Interviewer: What surface does this nanobody cover?

Designer: An arginine-rich face of strands and neighbouring loops on 30S ribosomal protein S6 from Anthocerotibacteraceae. All structures and outcomes here are computed, with none confirmed by experiment.

Interviewer: The target sequence is: MNLQVLMRRYEAMYILRPTLTEEELEQSVNLFEQTLRSQGVEDLATERRGKRRLAYEIQKNKEGIYIQMTYSATGPINAELERMLRLNESVLRHSIFREGDE

The starting nanobody is: QVQLVESGGGLVQAGDSLRLSCAASGRISSNWEMAWFRQAPGKEREFVAAIEWGGDSTYYADSVRGRFTISKDNAKNTVNLRMNSLKSEDTAIYYCAAARGGDLTVDDLPDGIIYWGQGTQVTVSS

In silico complex, binder last:
């Protein structure tokens, strides 16, 4: 890490309603990615992990669409993303993890 | 890493109660959850109950709702399963699990982080 001495790696995982259209899914993911890019994160990568059966129901859904975003950033930049994920009606569950917090 | 050690299994009669405990070593973050799964002979492992570590939310499989109660003690790093009105079909190896929030799925989740205990046998005879 050259000029990024205090960079930390983060993983945001969120579960979207299984009933979203592909257009709605893409729009939601793009919005969350744009939120992170506006805050200057580095090495942002998004993986659609597919529709999965949940171990227990969330908001009467037995399935969910799993999205993982990984990125590098300095400082505590996740507050806005966390707020957006919490308030979005398509998001069944979300968590943000920091590298080394097993 | 988190290590999990279950205790409290045994042989009981139908209608009895039993209490399982799971002690965790290491730190469990508030955005994790702890859970019980079980596996009967010849069957796949199935979800029993879960509790969020940072809150009070609990979840149960339909087959145990109303009979089993999951609880925790954050200070002692333990989770418990109180099993009332036991039936022969509850016979299984019961596993404690700790997982990052969202990683408890029925399907395979290759990047999911779930720690498992070694299991404790519960046998319910008529």
């Amino acid at each position: 890490m050259n000029l990024q001495v205090l960079m930390r790696r983060y993983e945001a995982m969120y579960i979207l309603r299984p009933t979203l259209t592909e257009e709605e899914l893409e729009q939601s993911v793009n919005l969350f990615e744009q939120t992170l890019r506006s805050q200057g994160v580095e090495d942002l990568a998004t993986e659609r992990r597919g529709k999965r059966r949940l171990a227990y129901e969330i908001q009467k859904n037995k399935e969910g669409i799993y999205i993982q975003m990984t990125y590098s950033a300095t400082g505590p930049i996740n507050a806005e993303l966390e707020r957006m994920l919490r308030l979005n009606e398509s998001v069944l569950r979300h968590s943000i993890f920091r590298e080394g917090d097993e | 890493q988190v290590q999990l050690v279950e205790s409290g299994g045994g042989l009981v009669q139908a209608g009895d109660s039993l209490r399982l405990s799971c002690a965790a070593s290491g730190r469990i973050s508030s955005n994790w959850e702890m859970a019980w799964f079980r596996q009967a002979p010849g069957k796949e492992r199935e979800f029993v109950a879960a509790i969020e570590w940072g809150g009070d939310s609990t979840y149960y499989a339909d087959s145990v709702r109303g009979r089993f109660t999951i609880s925790k003690d954050n200070a002692k790093n333990t989770v418990n399963l109180r099993m009332n009105s036991l039936k022969s079909e509850d016979t299984a190896i019961y596993y404690c699990a700790a997982a990052r929030g969202g990683d408890l799925t029925v399907d395979d989740l290759p990047d999911g982080i779930i720690y498992w205990g070694q299991g404790t046998q519960v046998t319910v005879s008529s």

Numbering runs sequentially along each chain, without an antibody scheme. What does the first binder edit, Y59M in CDR2, do?

Designer: It is predicted to bind far worse than the start, which remains the template, our best design so far. Methionine still touches target Tyr56, but binder Glu33 and Ala50 stop packing against that ring, and binder Asn31 loses its hydrogen bond to the target backbone.

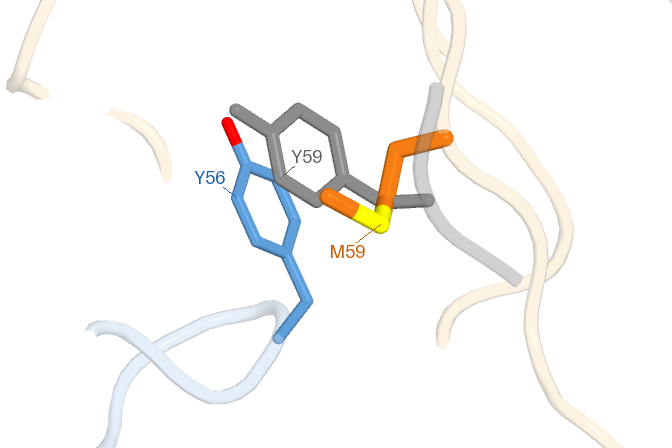
Y59M beside target Tyr56, with the old side chain gray, the new one orange and target residues blue. Each close-up shows one of several predicted models, with close polar atoms joined by dashes; the text follows the consensus of the predictions, so the two can differ.

Interviewer: And A50Q, also in CDR2?

Designer: Predicted binding is far worse. Alanine sits against target Tyr56, whereas glutamine leaves the binder without a reliable placement. There may be room only for something small.

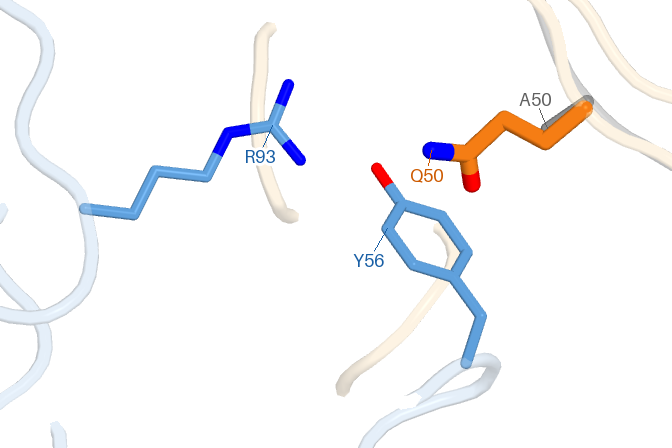
A50Q laid onto the earlier pose, near target Tyr56 and Arg93.

Interviewer: What about L109Y in CDR3?

Designer: This is predicted to bind better and becomes the template. Leucine lies against target Arg49 and Tyr66. Tyrosine keeps that packing, reaches target Arg52 and hydrogen-bonds to Arg49. A ring with a polar tip plausibly suits arginines, which offer both flat surfaces and hydrogen-bond donors.

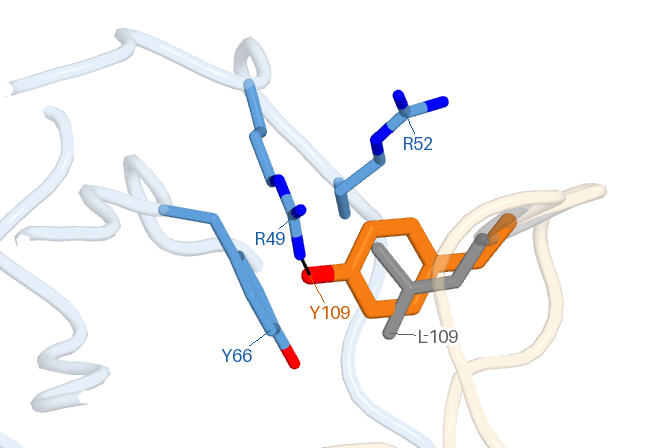
L109Y among target Arg49, Arg52 and Tyr66.

Interviewer: How does S29I in CDR1 fare?

Designer: It is predicted to bind worse. Serine only grazes target Asp101, while isoleucine presses against target Asp101 and Glu102. Covering acidic groups with hydrocarbon probably costs them favorable contact with water.

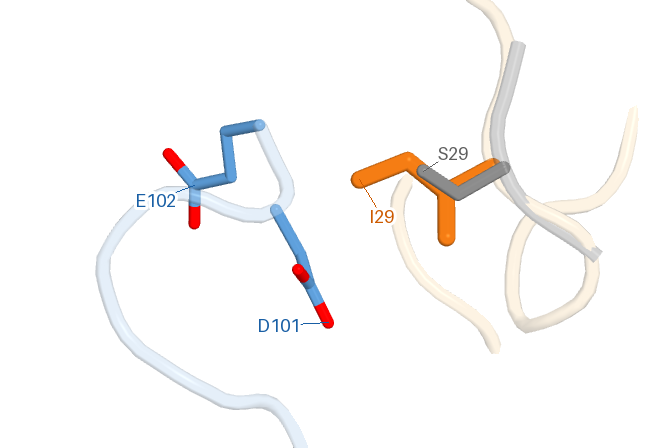
S29I beside target Asp101 and Glu102.

Interviewer: What happens with Y109S?

Designer: Predicted binding becomes far worse. Tyrosine's contacts with target Arg49, Arg52 and Tyr66 vanish, and the backbone of binder Asp108 no longer bonds to Arg52. Serine is polar but seemingly too short to find a lasting partner.

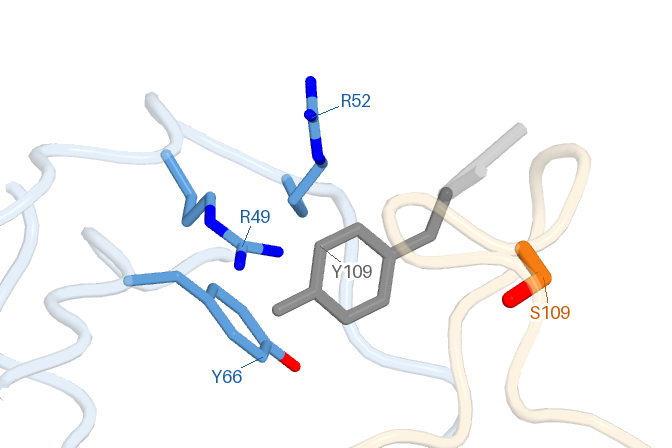
Y109S with target Arg49, Arg52 and Tyr66.

Interviewer: And N31F in CDR1?

Designer: That variant is predicted to bind far worse. Asparagine rests on target Phe97 and hydrogen-bonds to the backbone of target Ile96. Phenylalanine keeps only the packing, and binder Ala50 and Tyr109 lose contacts too, suggesting that its bulk disturbs the wider fit.

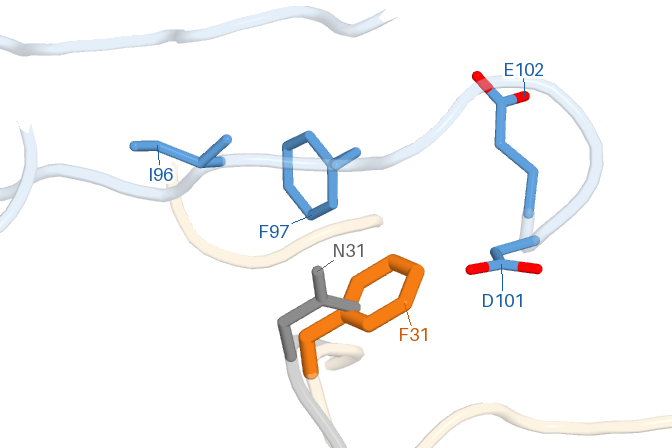
N31F near target Ile96, Phe97, Asp101 and Glu102.

Interviewer: What does reversing a CDR2 charge with E52R do?

Designer: It makes predicted binding worse. Glutamate forms a salt bridge with target Arg93, while arginine puts another positive charge beside it, so repulsion is the likely cause.

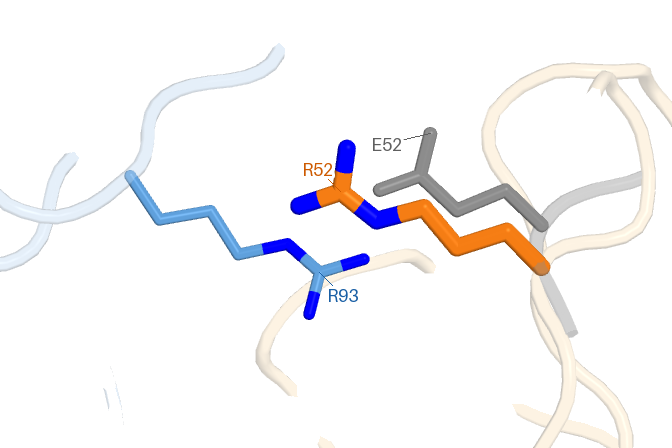
E52R beside target Arg93.

Interviewer: How about D107F in CDR3?

Designer: Far worse binding is predicted. Aspartate holds target Arg53 through a salt bridge and a hydrogen bond to its backbone. Phenylalanine merely lies along target Arg53, Leu54 and Ala55, and binder Gly102, Leu104 and Val106 lose their backbone hydrogen bonds. The acid may help keep CDR3 aligned.

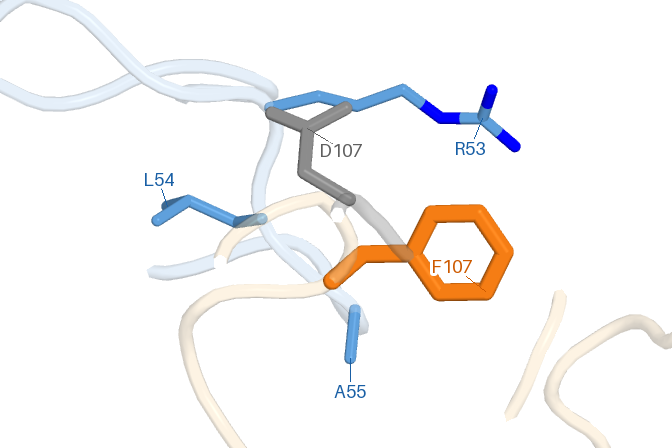
D107F by target Arg53, Leu54 and Ala55, with the old binder laid onto the new pose.

Interviewer: Back in CDR2, what of Y59V?

Designer: It is predicted to bind about as well, so the template stays. Like tyrosine, valine touches target Tyr56. Elsewhere, binder Asp111 gains a salt bridge to target Arg52 and binder Phe37 meets target Ala55, perhaps offsetting contacts lost by binder Asn31, Ala50 and Glu52.

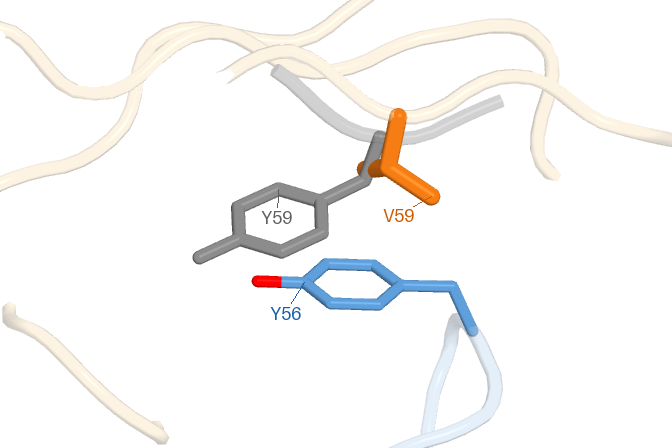
Y59V beside target Tyr56.

Interviewer: And Y59L?

Designer: Leucine is predicted to bind far worse. Where tyrosine rests on target Tyr56, this variant yields no trustworthy pose. The contacts don't explain why valine is tolerated when leucine and methionine are not.

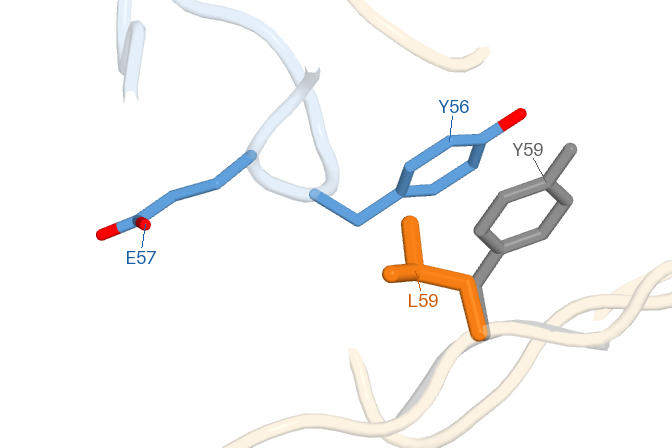
Y59L laid onto the earlier pose, near target Tyr56 and Glu57.

Interviewer: What comes of P110Y in CDR3?

Designer: The prediction is worse binding. Proline just brushes target Arg52, while tyrosine settles against it and target Tyr66. Meanwhile binder Tyr109 leaves Tyr66 and binder Asp108 loses its bond to Arg52, so the new ring may compete with its neighbours.

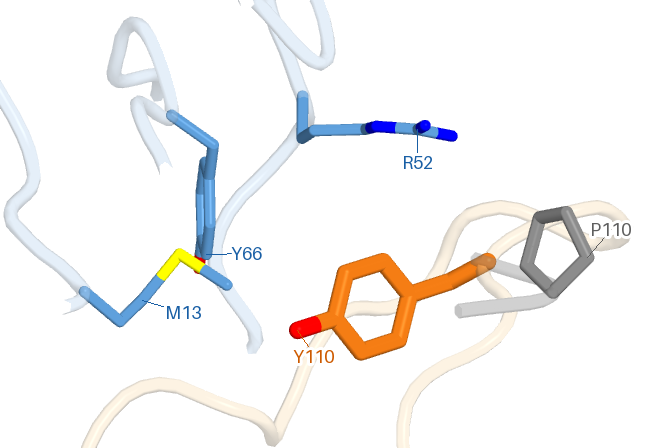
P110Y with target Met13, Arg52 and Tyr66.

Interviewer: And L104I, in the same loop?

Designer: It is predicted to bind worse. Leucine's backbone hydrogen-bonds to that of target Ala55, which isoleucine hardly reaches. Branching next to the main chain may hinder this pairing.

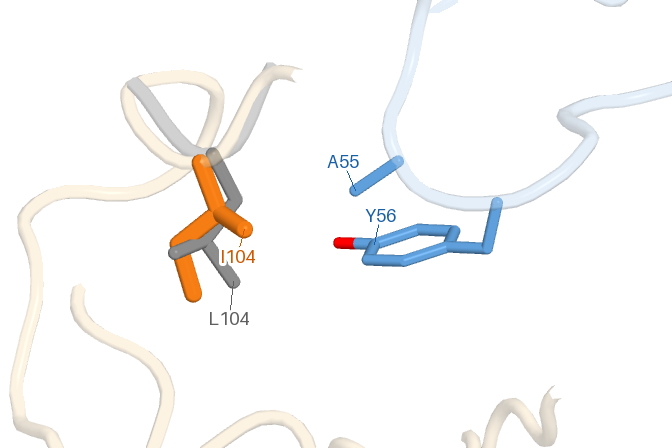
L104I beside target Ala55 and Tyr56.

Interviewer: What does the round with N31I show?

Designer: Predicted binding is far worse. Asparagine's contacts with target Ile96 and Phe97 disappear, the binder shifts, and CDR3 loses hydrogen bonds. Both hydrophobic replacements suggest that this position prefers a compact polar side chain.

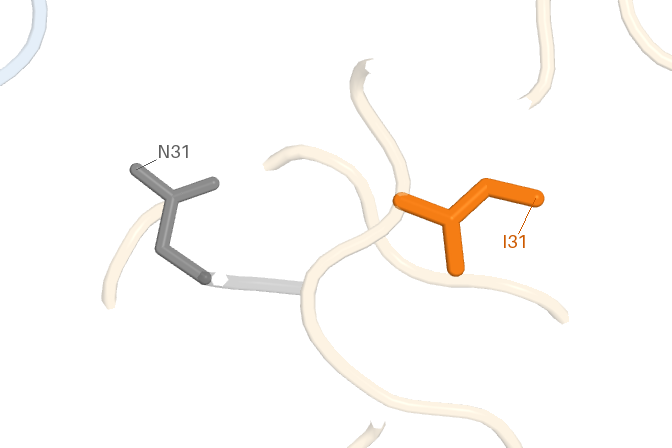
N31I with the old binder laid onto the new pose and no target residue close enough to draw.

Interviewer: How does G102A in CDR3 turn out?

Designer: It is predicted to bind far worse. Glycine's backbone hydrogen-bonds to target Tyr66. Alanine trades that for packing against target Met13, Ile15 and His94, while binder Asp107 and Asp108 lose hydrogen bonds. Even a methyl group may push the loop out of place.

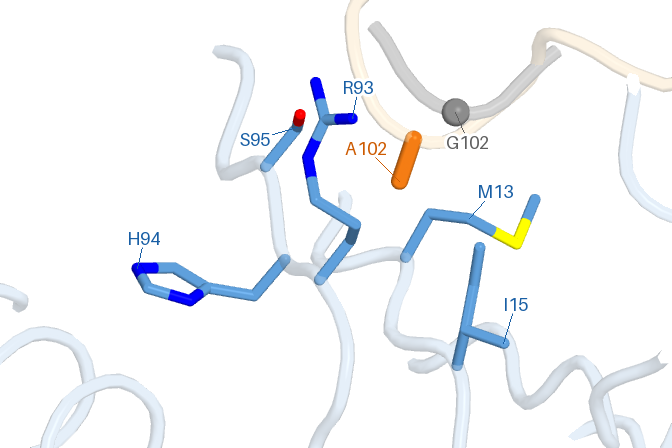
G102A among target Met13, Ile15, Arg93, His94 and Ser95.

Interviewer: What about Y109N?

Designer: Predicted binding is essentially unchanged, and the template keeps tyrosine. Asparagine gives up the ring's contacts but hydrogen-bonds to target Arg52, which also gains a salt bridge with binder Asp111. Reaching an arginine with a polar group, as neither leucine nor serine does, may matter more than aromaticity.

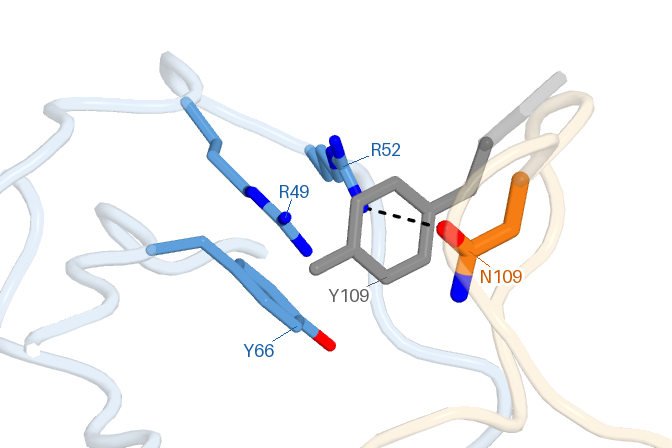
Y109N with target Arg49, Arg52 and Tyr66.

Interviewer: And E33S in CDR1?

Designer: This one is predicted to bind far worse. Glutamate packs against target Tyr56, hydrogen-bonds to it and pairs with target Arg93. With serine the binder's placement is uncertain, plausibly because both reach and charge are gone.

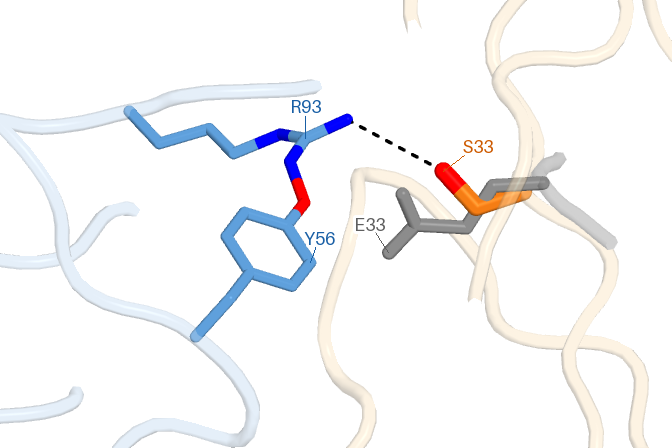
E33S near target Tyr56 and Arg93.

Interviewer: What does G101M do in CDR3?

Designer: It leaves predicted binding about the same and isn't kept. Glycine skims target Met13, Arg93, Ser95 and Phe97. Methionine leans on Arg93, and binder Tyr59 gains a hydrogen bond to that arginine. There seems to be room, though filling it brings no clear benefit.

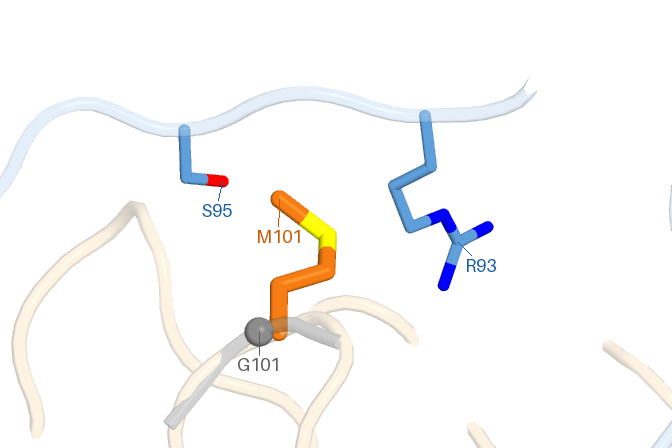
G101M beside target Arg93 and Ser95.

Interviewer: And G101Y?

Designer: Tyrosine is predicted to bind better, and joins Tyr109 in the template. In place of glycine's glancing contacts, it packs against target Arg93 and Ser95 and hydrogen-bonds to Arg93, a bond methionine lacks and a possible reason for the difference. Binder Tyr59 also bonds to Arg93, and binder Asp111 pairs with target Arg52. The gain comes although binder Glu33 and Glu52 lose their salt bridges and binder Asn31 its hydrogen bond.

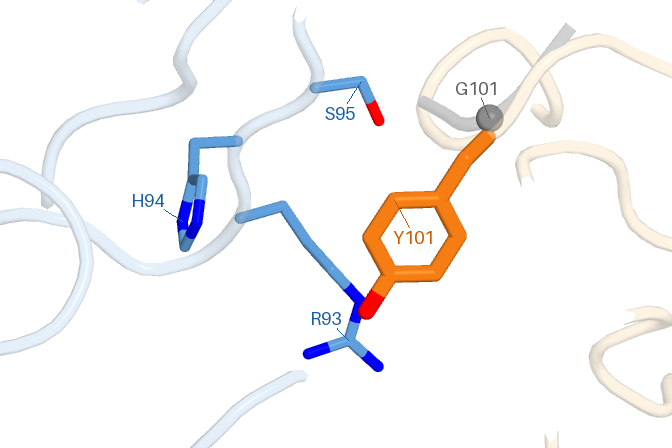
G101Y with target Arg93, His94 and Ser95.

Interviewer: How does Y59R fare on that template?

Designer: Far worse binding is predicted. Tyrosine touches target Tyr56 and bonds to target Arg93, whereas arginine gives no dependable pose. Repulsion from Arg93 could contribute, though uncharged replacements can also fare badly here.

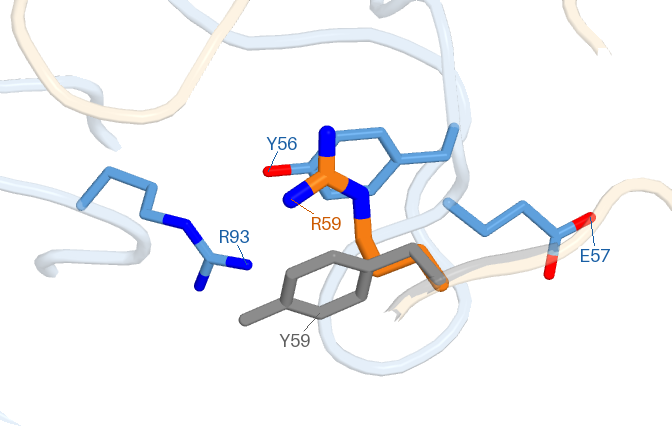
Y59R laid onto the earlier pose, near target Tyr56, Glu57 and Arg93.

Interviewer: Which design is best overall?

Designer: The one carrying L109Y and G101Y, which has a confidently modelled interface and is predicted to bind better than the start. Its sequence is: QVQLVESGGGLVQAGDSLRLSCAASGRISSNWEMAWFRQAPGKEREFVAAIEWGGDSTYYADSVRGRFTISKDNAKNTVNLRMNSLKSEDTAIYYCAAARYGDLTVDDYPDGIIYWGQGTQVTVSS

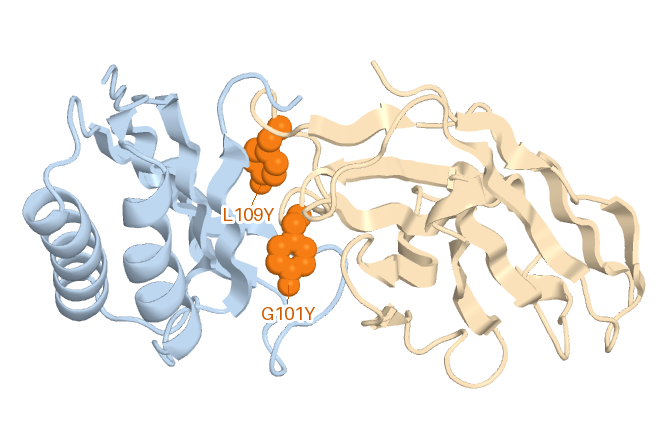
The final complex, with the target pale blue, the binder pale orange and the L109Y and G101Y side chains as orange spheres.

Interviewer: So what does this target want from a binder?

Designer: The predictions favor polar partners for its arginines: binder Tyr101 at target Arg93, and acidic binder Asp107 at target Arg53. At binder position 109 they favor tyrosine or asparagine, although in the final model Tyr109 only packs against target Arg52, while binder Asp111 pairs with target Arg49 and Arg52.

Around target Tyr56, they favor the binder's long acidic Glu33, small Ala50 and aromatic Tyr59, where valine is the only tolerated replacement of those tried. They also favor compact, polar Asn31 against target Phe97, and keeping the binder's Gly102 and Leu104, whose backbones bond to target Tyr66 and Ala55.

They disfavor positive charge near target Arg93, hydrophobic bulk against the target's acidic tail, and extra packing that costs CDR3 its backbone hydrogen bonds.